The starting design was a nanobody (VHH) of 118 residues, modelled against ribosome-binding factor A from Actinomycetota.

Target sequence: METARTRKVGELIKEEISEIIQKEIKDPRIGFVTITGVDVTPGLRFAHVFISVLGNKKQKESTLKGLQSSSGFLRKELSKRIRLKYFPELKFEFDPSIEAGRRIDKIIRKLHKHEEKRDKKTK

Starting nanobody: EVQLVESGGGLVQPGGSLRLSCAASDYTGIIDNMGWYRQAPGKGREFVAAINLKGKTLYADSVKGRFTISRDNSKNTVYLQMNSLRAEDTAVYYCAAQRGLLRPFYYWGQGTQVTVSS

Predicted structure:
């Protein structure tokens, strides 16, 4: 029951935080980010927001710092949209998986593979 | 859905300039991030430049100082001004777009050829 609740809260945060970052955050350090997941701890103490950032190491760290420095504002805006008795603190972390580069390459490979299938199969 | 159409490619001499355009047609919403990738013959796809809705830009080191990305949000259009072109810039250039922050660049154009040759 607590696991289902923390999962639901995490999904709501993931959906809403994307919109708030796009519309409300003015920090110039925030670059090209993808929100890849949100894990909420038991008791709703913390929400771990996993991100993937396009760019070099410096640009990735600049984005993380911008998001973390905005965490209080983001928490406040999220609490207006997701009503909880106690809203978790936000912790931004890099997603350890290889996100932007591999996903883009995968999409491109799919496009080329679709064309190759047409040429190579009986169709 | 987001459909991207590139234009502006062509043949140019080293040191020359080209301006690529990419319009997102058949779409009424906001496109958060737009960018350019390129693929030279026999090589993998490489990042060139990106721009977000707020005008923040990102460039690959190989093009920094020579290429400038810009966008017109009222037309959902992104541009790539390519100056001081070199032979190694020869590639098919692809426009890419990201809607929302929950998926990376998902929408792609058909590509436009840029050839730098003396």
């Amino acid at each position: 029951m607590e696991t289902a609740r923390t999962r639901k809260v995490g999904e709501l945060i993931k959906e809403e935080i994307s919109e708030i970052i796009q519309k409300e955050i003015k920090d110039p350090r925030i670059g090209f980010v993808t929100i890849t997941g949100v894990d909420v701890t038991p008791g709703l103490r913390f929400a771990h927001v996993f991100i993937s950032v396009l760019g070099n190491k410096k640009q990735k760290e600049s984005t993380l710092k911008g998001l973390q420095s905005s965490s209080g504002f983001l928490r406040k805006e999220l609490s207006k949209r997701i009503r909880l008795k106690y809203f978790p603190e936000l912790k931004f972390e890099f997603d350890p998986s290889i996100e932007a580069g591999r996903r883009i390459d995968k999409i491109i490979r799919k496009l080329h593979k679709h064309e190759e299938k047409r040429d190579k199969k009986t169709k | 859905e987001v459909q991207l159409v590139e234009s502006g490619g062509g043949l140019v001499q080293p040191g020359g300039s080209l301006r690529l355009s990419c319009a997102a047609s058949d779409y009424t919403g906001i496109i958060d991030n737009m960018g350019w990738y390129r693929q030279a013959p026999g090589k993998g796809r490489e990042f060139v430049a990106a721009i977000n809705l707020k005008g923040k830009t990102l460039y690959a080191d190989s093009v920094k100082g020579r290429f400038t990305i810009s966008r017109d949000n009222s037309k959902n259009t992104v541009y790539l001004q390519m100056n001081s072109l070199r032979a190694e810039d020869t590639a098919v250039y692809y426009c890419a777009a990201q809607r929302g922050l929950l998926r990376p660049f998902y929408y792609w154009g058909q590509g436009t050829q840029v050839t730098v040759s003396s």

All structures and outcomes described here were computed, and none was checked by experiment. Residues are numbered sequentially along each chain, without an antibody numbering scheme.

The nanobody's CDR3 lay against a target helix and strand. Its Leu101 and Leu102 covered the helix between Lys14 and Gln22, while its Gln98 and the Leu101 backbone hydrogen-bonded to the strand. From CDR1, Asp32 bonded to target Gln22. The binder's Asn33, Ala50, Asn52 and Leu58 surrounded Phe32 in a target loop, and its Lys54 and Lys56 reached the target backbone nearby. Framework residues Phe47 and Trp108 rested on target Leu54 and Leu111, respectively. Each mutant was made from, and compared with, the best design so far, called the parent sequence.

## Mutant 1: N33D and T57L

Pairing N33D in CDR1 with T57L in CDR2 gave a large predicted loss. Asn33 had rested against target Phe32, which Thr57 only grazed. The mutant could not be placed reliably on the target, so the effects of the new charge and the larger side chain could not be separated.

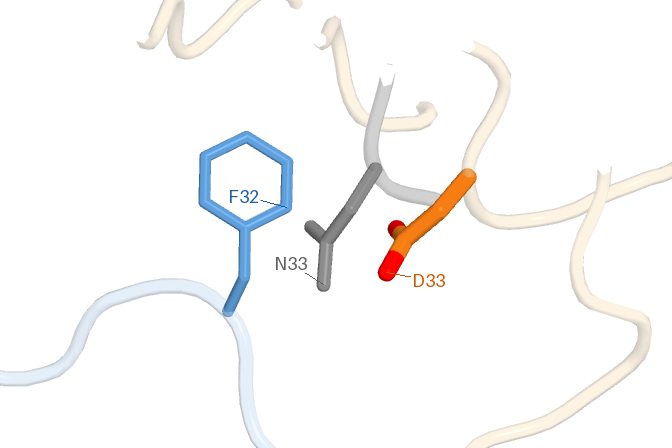
N33D beside target Phe32, with the old side chain in gray, the new one in orange and the target in blue. The close-ups each come from a single predicted structure, whose polar contacts are dashed; the text goes by what most predictions agree on, which may be fewer bonds.

## Mutant 2: G100T and L101S

The CDR3 substitutions G100T and L101S produced a large predicted loss, with no dependable binding geometry. Leu101 had lain against target Ser18, Ile21 and Gln22, while Gly100 skimmed the helix. Serine probably offered too little nonpolar surface, although replacing a flexible glycine may also have strained the loop.

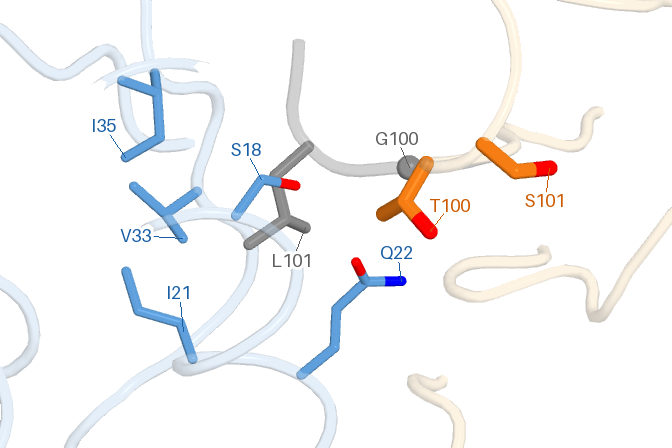
L101S and G100T, overlaid on the parent's pose, near target Ser18, Ile21, Gln22, Val33 and Ile35.

## Mutant 3: N33M and F105K

With N33M in CDR1 and F105K in CDR3, the predicted loss was again large. Asn33 had met target Phe32, and Phe105 had lightly touched target Leu54. No reliable complex emerged. Methionine may have crowded the target's ring, or lysine may have removed aromatic support for CDR3.

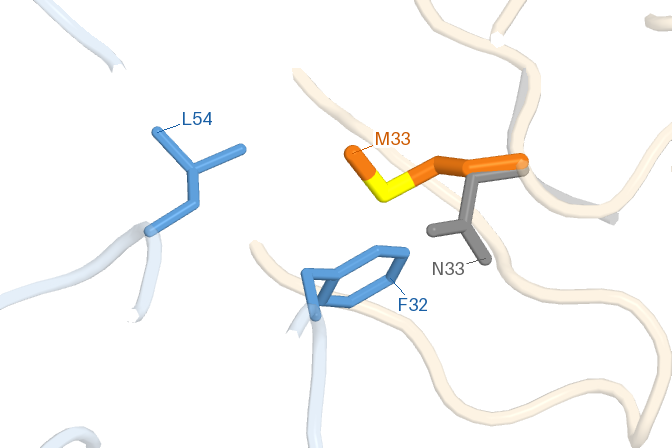
N33M, overlaid on the parent's pose, with target Phe32 and Leu54.

## Mutant 4: L101I and L102K

Changing both CDR3 leucines, through L101I and L102K, led to a large predicted loss and an uncertain placement. Isoleucine preserved the hydrophobic character of position 101. Leu102, however, had lain against target Lys14 and Ser18, so lysine there could have brought two positive charges together. Neither substitution was tested alone.

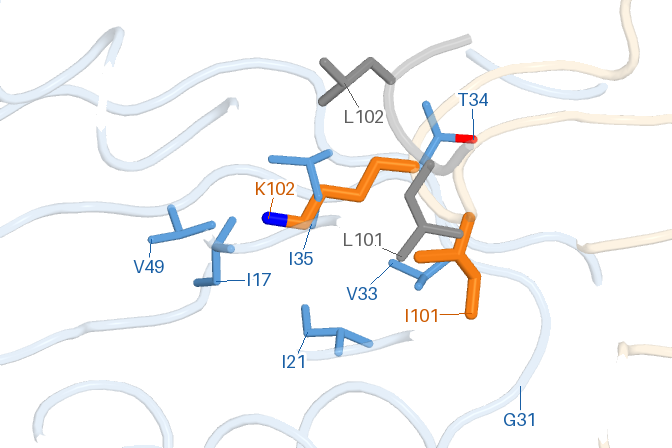
L101I and L102K, overlaid on the parent's pose, with target residues including Ile17, Ile21, Val33 and Ile35.

## Mutant 5: N52M and L101N

N52M in CDR2 and L101N in CDR3 together caused a large predicted loss. Asn52 had flanked target Phe32, and Leu101 had covered target Ile21, but the mutant's contacts could not be trusted. A polar amide at 101 plausibly suited that nonpolar surface poorly, and the longer methionine may have contributed.

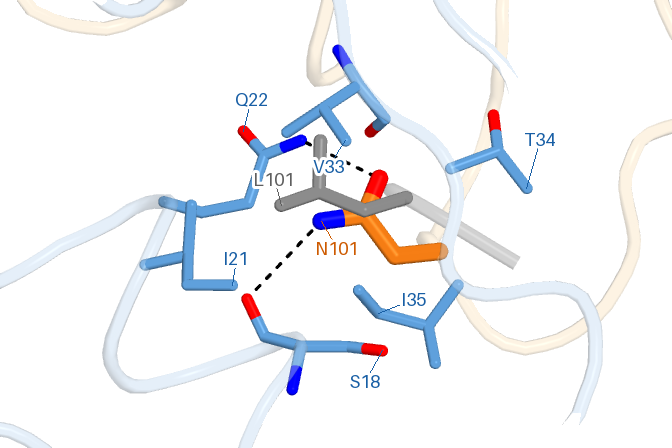
L101N among target Ser18, Ile21, Gln22, Val33, Thr34 and Ile35.

## Mutant 6: G29I and Y106N

G29I in CDR1 and Y106N in CDR3 yielded a predicted gain, and both entered the parent sequence. Neither position held a consistent target contact before or after, and elsewhere binder Leu58 lost its contact with target Gly55. The contacts did not explain this gain.

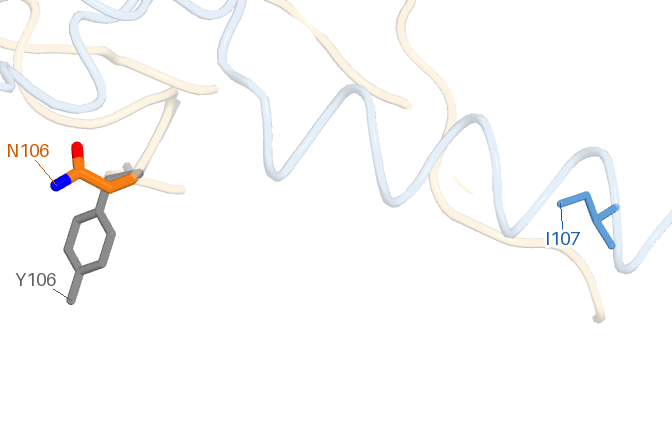
Y106N shown with target Ile107.

## Mutant 7: Q98R and L101I

Combining Q98R and L101I in CDR3 brought a predicted gain, and both were carried forward. Arg98 kept glutamine's hydrogen bond to target Thr34 and added one to the backbone of Val33, a task suited to arginine's length and multiple donors.

In the parent sequence, Leu101 had contacted target Ser18, Ile21, Gln22 and Val33. Ile101 retained these and the backbone pairing with target Ile35, and now also nestled against that residue. Its other backbone hydrogen bond moved from Ser18 to Gln22, while binder Asp32 lost its close packing with Gln22. Either substitution, or both, may have helped by engaging the strand more fully.

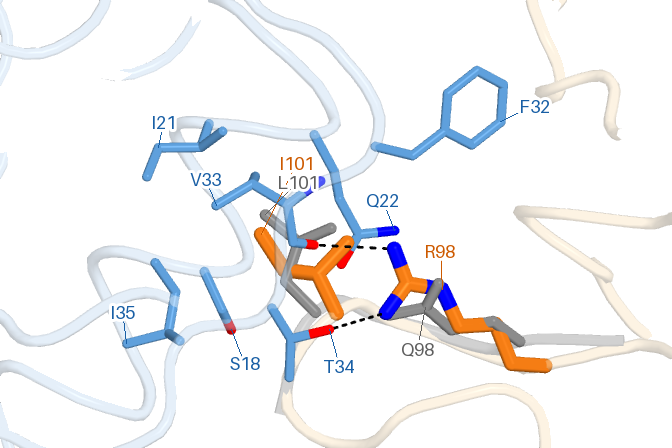
L101I and Q98R with target Ser18, Ile21, Gln22 and Phe32 through Ile35.

## Mutant 8: D32F and L53T

D32F in CDR1 with L53T in CDR2 resulted in a large predicted loss, leaving no credible pose. Asp32 had hydrogen-bonded to target Gln22, which a phenylalanine side chain cannot do. Leu53 had no persistent target contact, so any effect of replacing it was probably indirect.

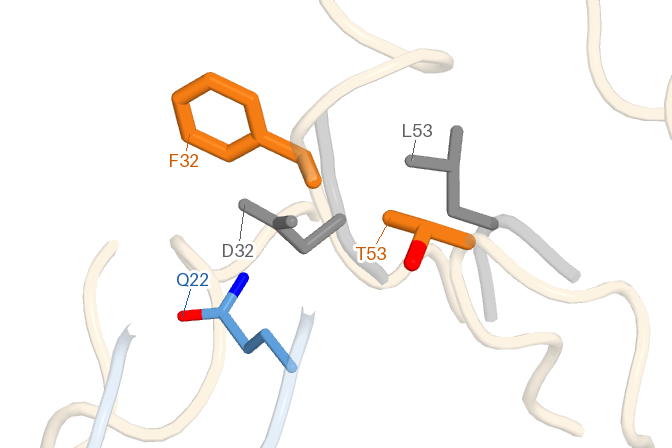
D32F and L53T, overlaid on the parent's pose, with target Gln22.

## Mutant 9: N33D and R103T

N33D returned, this time with R103T in CDR3, and the pair gave a predicted gain and joined the parent sequence. Asp33 sat against target Phe32 as asparagine had, and Thr103, like arginine, only brushed target Thr34. Binder Ile101 lost its backbone bond to target Gln22, and Leu102 lost a contact with target Ile35, so the contacts offered no clear explanation.

The contrast with mutant 1 suggested that the earlier loss came from T57L or from the different sequence background. A substitution in a losing pair can deserve another try.

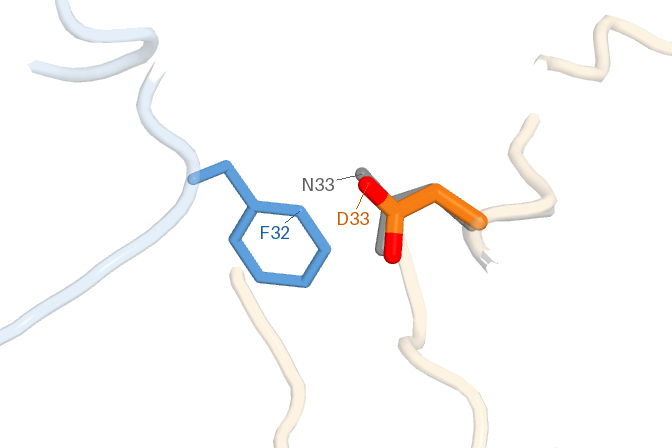
N33D next to target Phe32.

## Mutant 10: K54W and R98Y

Introducing two aromatic residues, K54W in CDR2 and R98Y in CDR3, caused a large predicted loss. By now Lys54 only grazed target Gln22, whereas Arg98 bonded to target Val33 and Thr34. The mutant had no well-defined position on the target. Tyrosine probably could not reproduce arginine's bonds, though tryptophan's bulk may also have mattered.

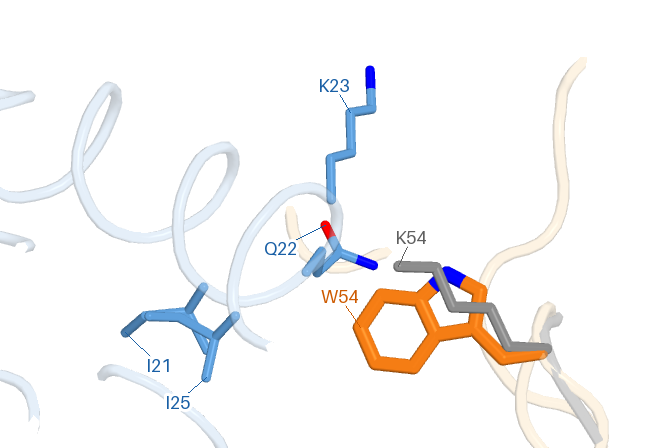
K54W, overlaid on the parent's pose, near target Ile21, Gln22, Lys23 and Ile25.

## Mutant 11: D33I and K54N

For D33I in CDR1 and K54N in CDR2, the outcome was a large predicted loss. Ile33 still met target Phe32, while Asn54 gave up lysine's slight contact with target Gln22. Elsewhere, binder Asp32 lost its bond to Gln22, Ile101 lost target Val33, and Leu58 exchanged target Gln59 for Gly55. These scattered changes suggested that the nanobody had shifted, perhaps to accommodate the branched isoleucine.

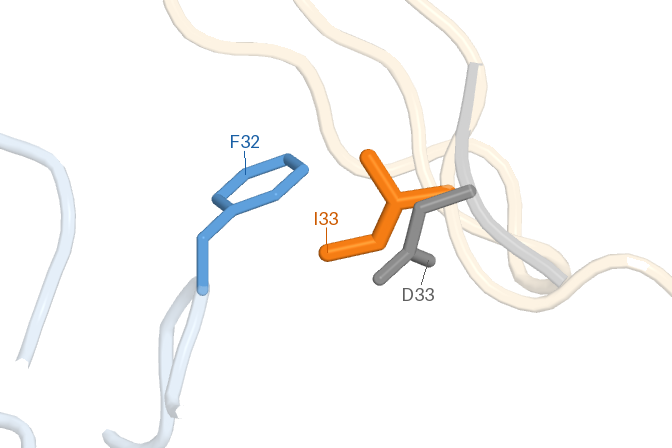
D33I beside target Phe32.

## Mutant 12: K56V and P104S

K56V in CDR2 and P104S in CDR3 showed a predicted loss. Lys56 had hydrogen-bonded to the backbone of target Pro28, whereas the short, nonpolar valine merely brushed target Phe32. Position 104 stayed in marginal contact with target Thr34. The missing bond was a likely cause, although removing proline could have loosened CDR3.

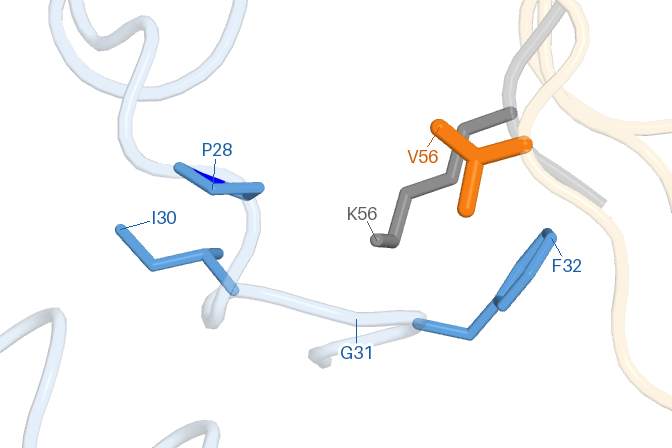
K56V with target Pro28, Ile30, Gly31 and Phe32.

## Mutant 13: K54N and R98Y

Bringing K54N and R98Y together ended in a large predicted loss, without a trustworthy complex. Both mutants carrying Tyr98 had now behaved this way, consistent with a need for arginine's bonds to target Val33 and Thr34. Both had also replaced binder Lys54, however, as had mutant 11, so that lysine could have mattered despite its sparse contact.

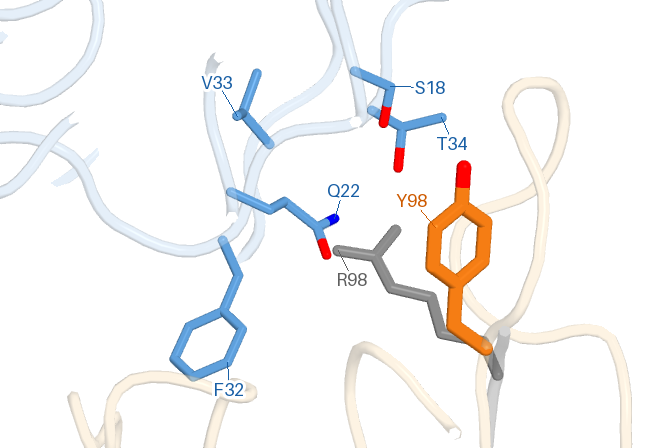
R98Y with target Ser18, Gln22, Phe32, Val33 and Thr34.

## Mutant 14: D32N and I101Q

D32N in CDR1 plus I101Q in CDR3 registered a predicted loss. Asn32 touched target Gln22 without forming aspartate's hydrogen bond. Gln101 kept the backbone pairing with target Ile35 and contact with Gln22 and Val33, but no longer fitted against Ser18, Ile21 or Ile35. Reduced hydrophobic packing, the missing bond or both could have been responsible.

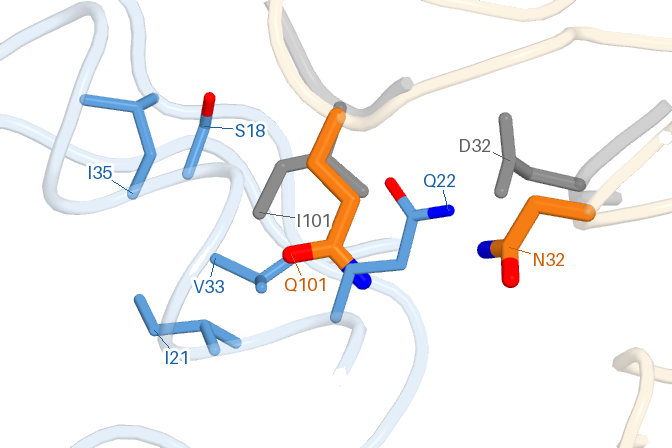
I101Q and D32N near target Ser18, Ile21, Gln22, Val33 and Ile35.

## Mutant 15: D32E and L58P

D32E in CDR1 and L58P in CDR2 incurred a large predicted loss. Glu32 preserved the bond to target Gln22 and added packing, and binder Lys54 regained a bond to the backbone of target Ile25. Yet where Leu58 had spanned target Phe32, Leu54 and Gln59, proline reached only Phe32. Proline seemed the likelier cause, since it is shorter and lacks the backbone NH that helps strands pair.

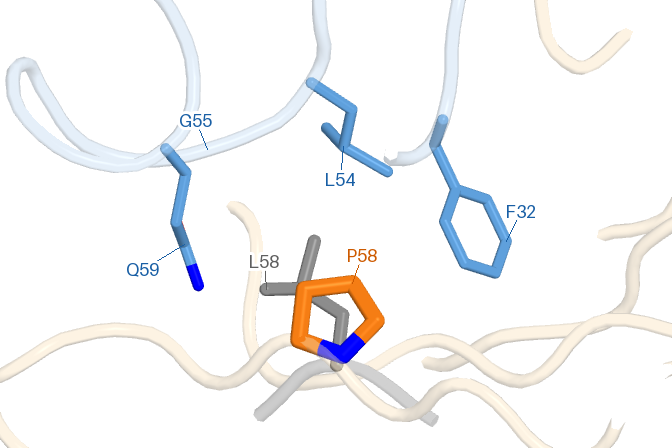
L58P with target Phe32, Leu54, Gly55 and Gln59.

## The final design

Mutant 9 was the best overall, carrying G29I, N33D, Q98R, L101I, R103T and Y106N. It represented a large predicted gain over the start, and its interface was modelled with confidence.

Final sequence: EVQLVESGGGLVQPGGSLRLSCAASDYTIIIDDMGWYRQAPGKGREFVAAINLKGKTLYADSVKGRFTISRDNSKNTVYLQMNSLRAEDTAVYYCAARRGILTPFNYWGQGTQVTVSS

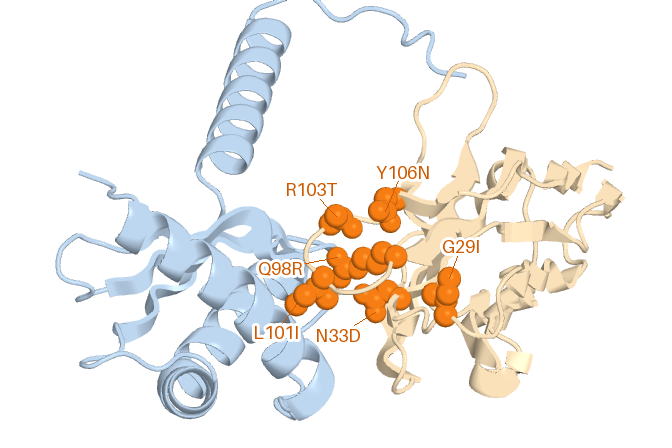
The whole final complex, with the target in pale blue, the binder in pale orange and side chains that differ from the start as orange spheres.

The predictions favored a binder that engaged the target's helix and strand through CDR3. This meant a hydrophobic residue at 101, isoleucine in the best design, with its backbone paired to target Ile35. Alongside it, leucine at 102 lay against target Lys14 and Ser18, and a long hydrogen-bond donor, Arg98, reached target Val33 and Thr34.

Around target Phe32, they favored compact binder residues (Asp33, Ala50 and Asn52), with the nonpolar Leu58 and Phe47 covering target Leu54. An acidic side chain at binder position 32 for target Gln22, and lysine at 56 for the backbone of target Pro28, completed the interface.

Disfavored mutants included those with polar residues at binder position 101, lysine at 102, aromatics at 32 or 98, larger hydrophobic residues at 33, valine at 56, proline at 58 or a replacement for Lys54. Because every substitution came with a partner, each of these preferences remained an inference.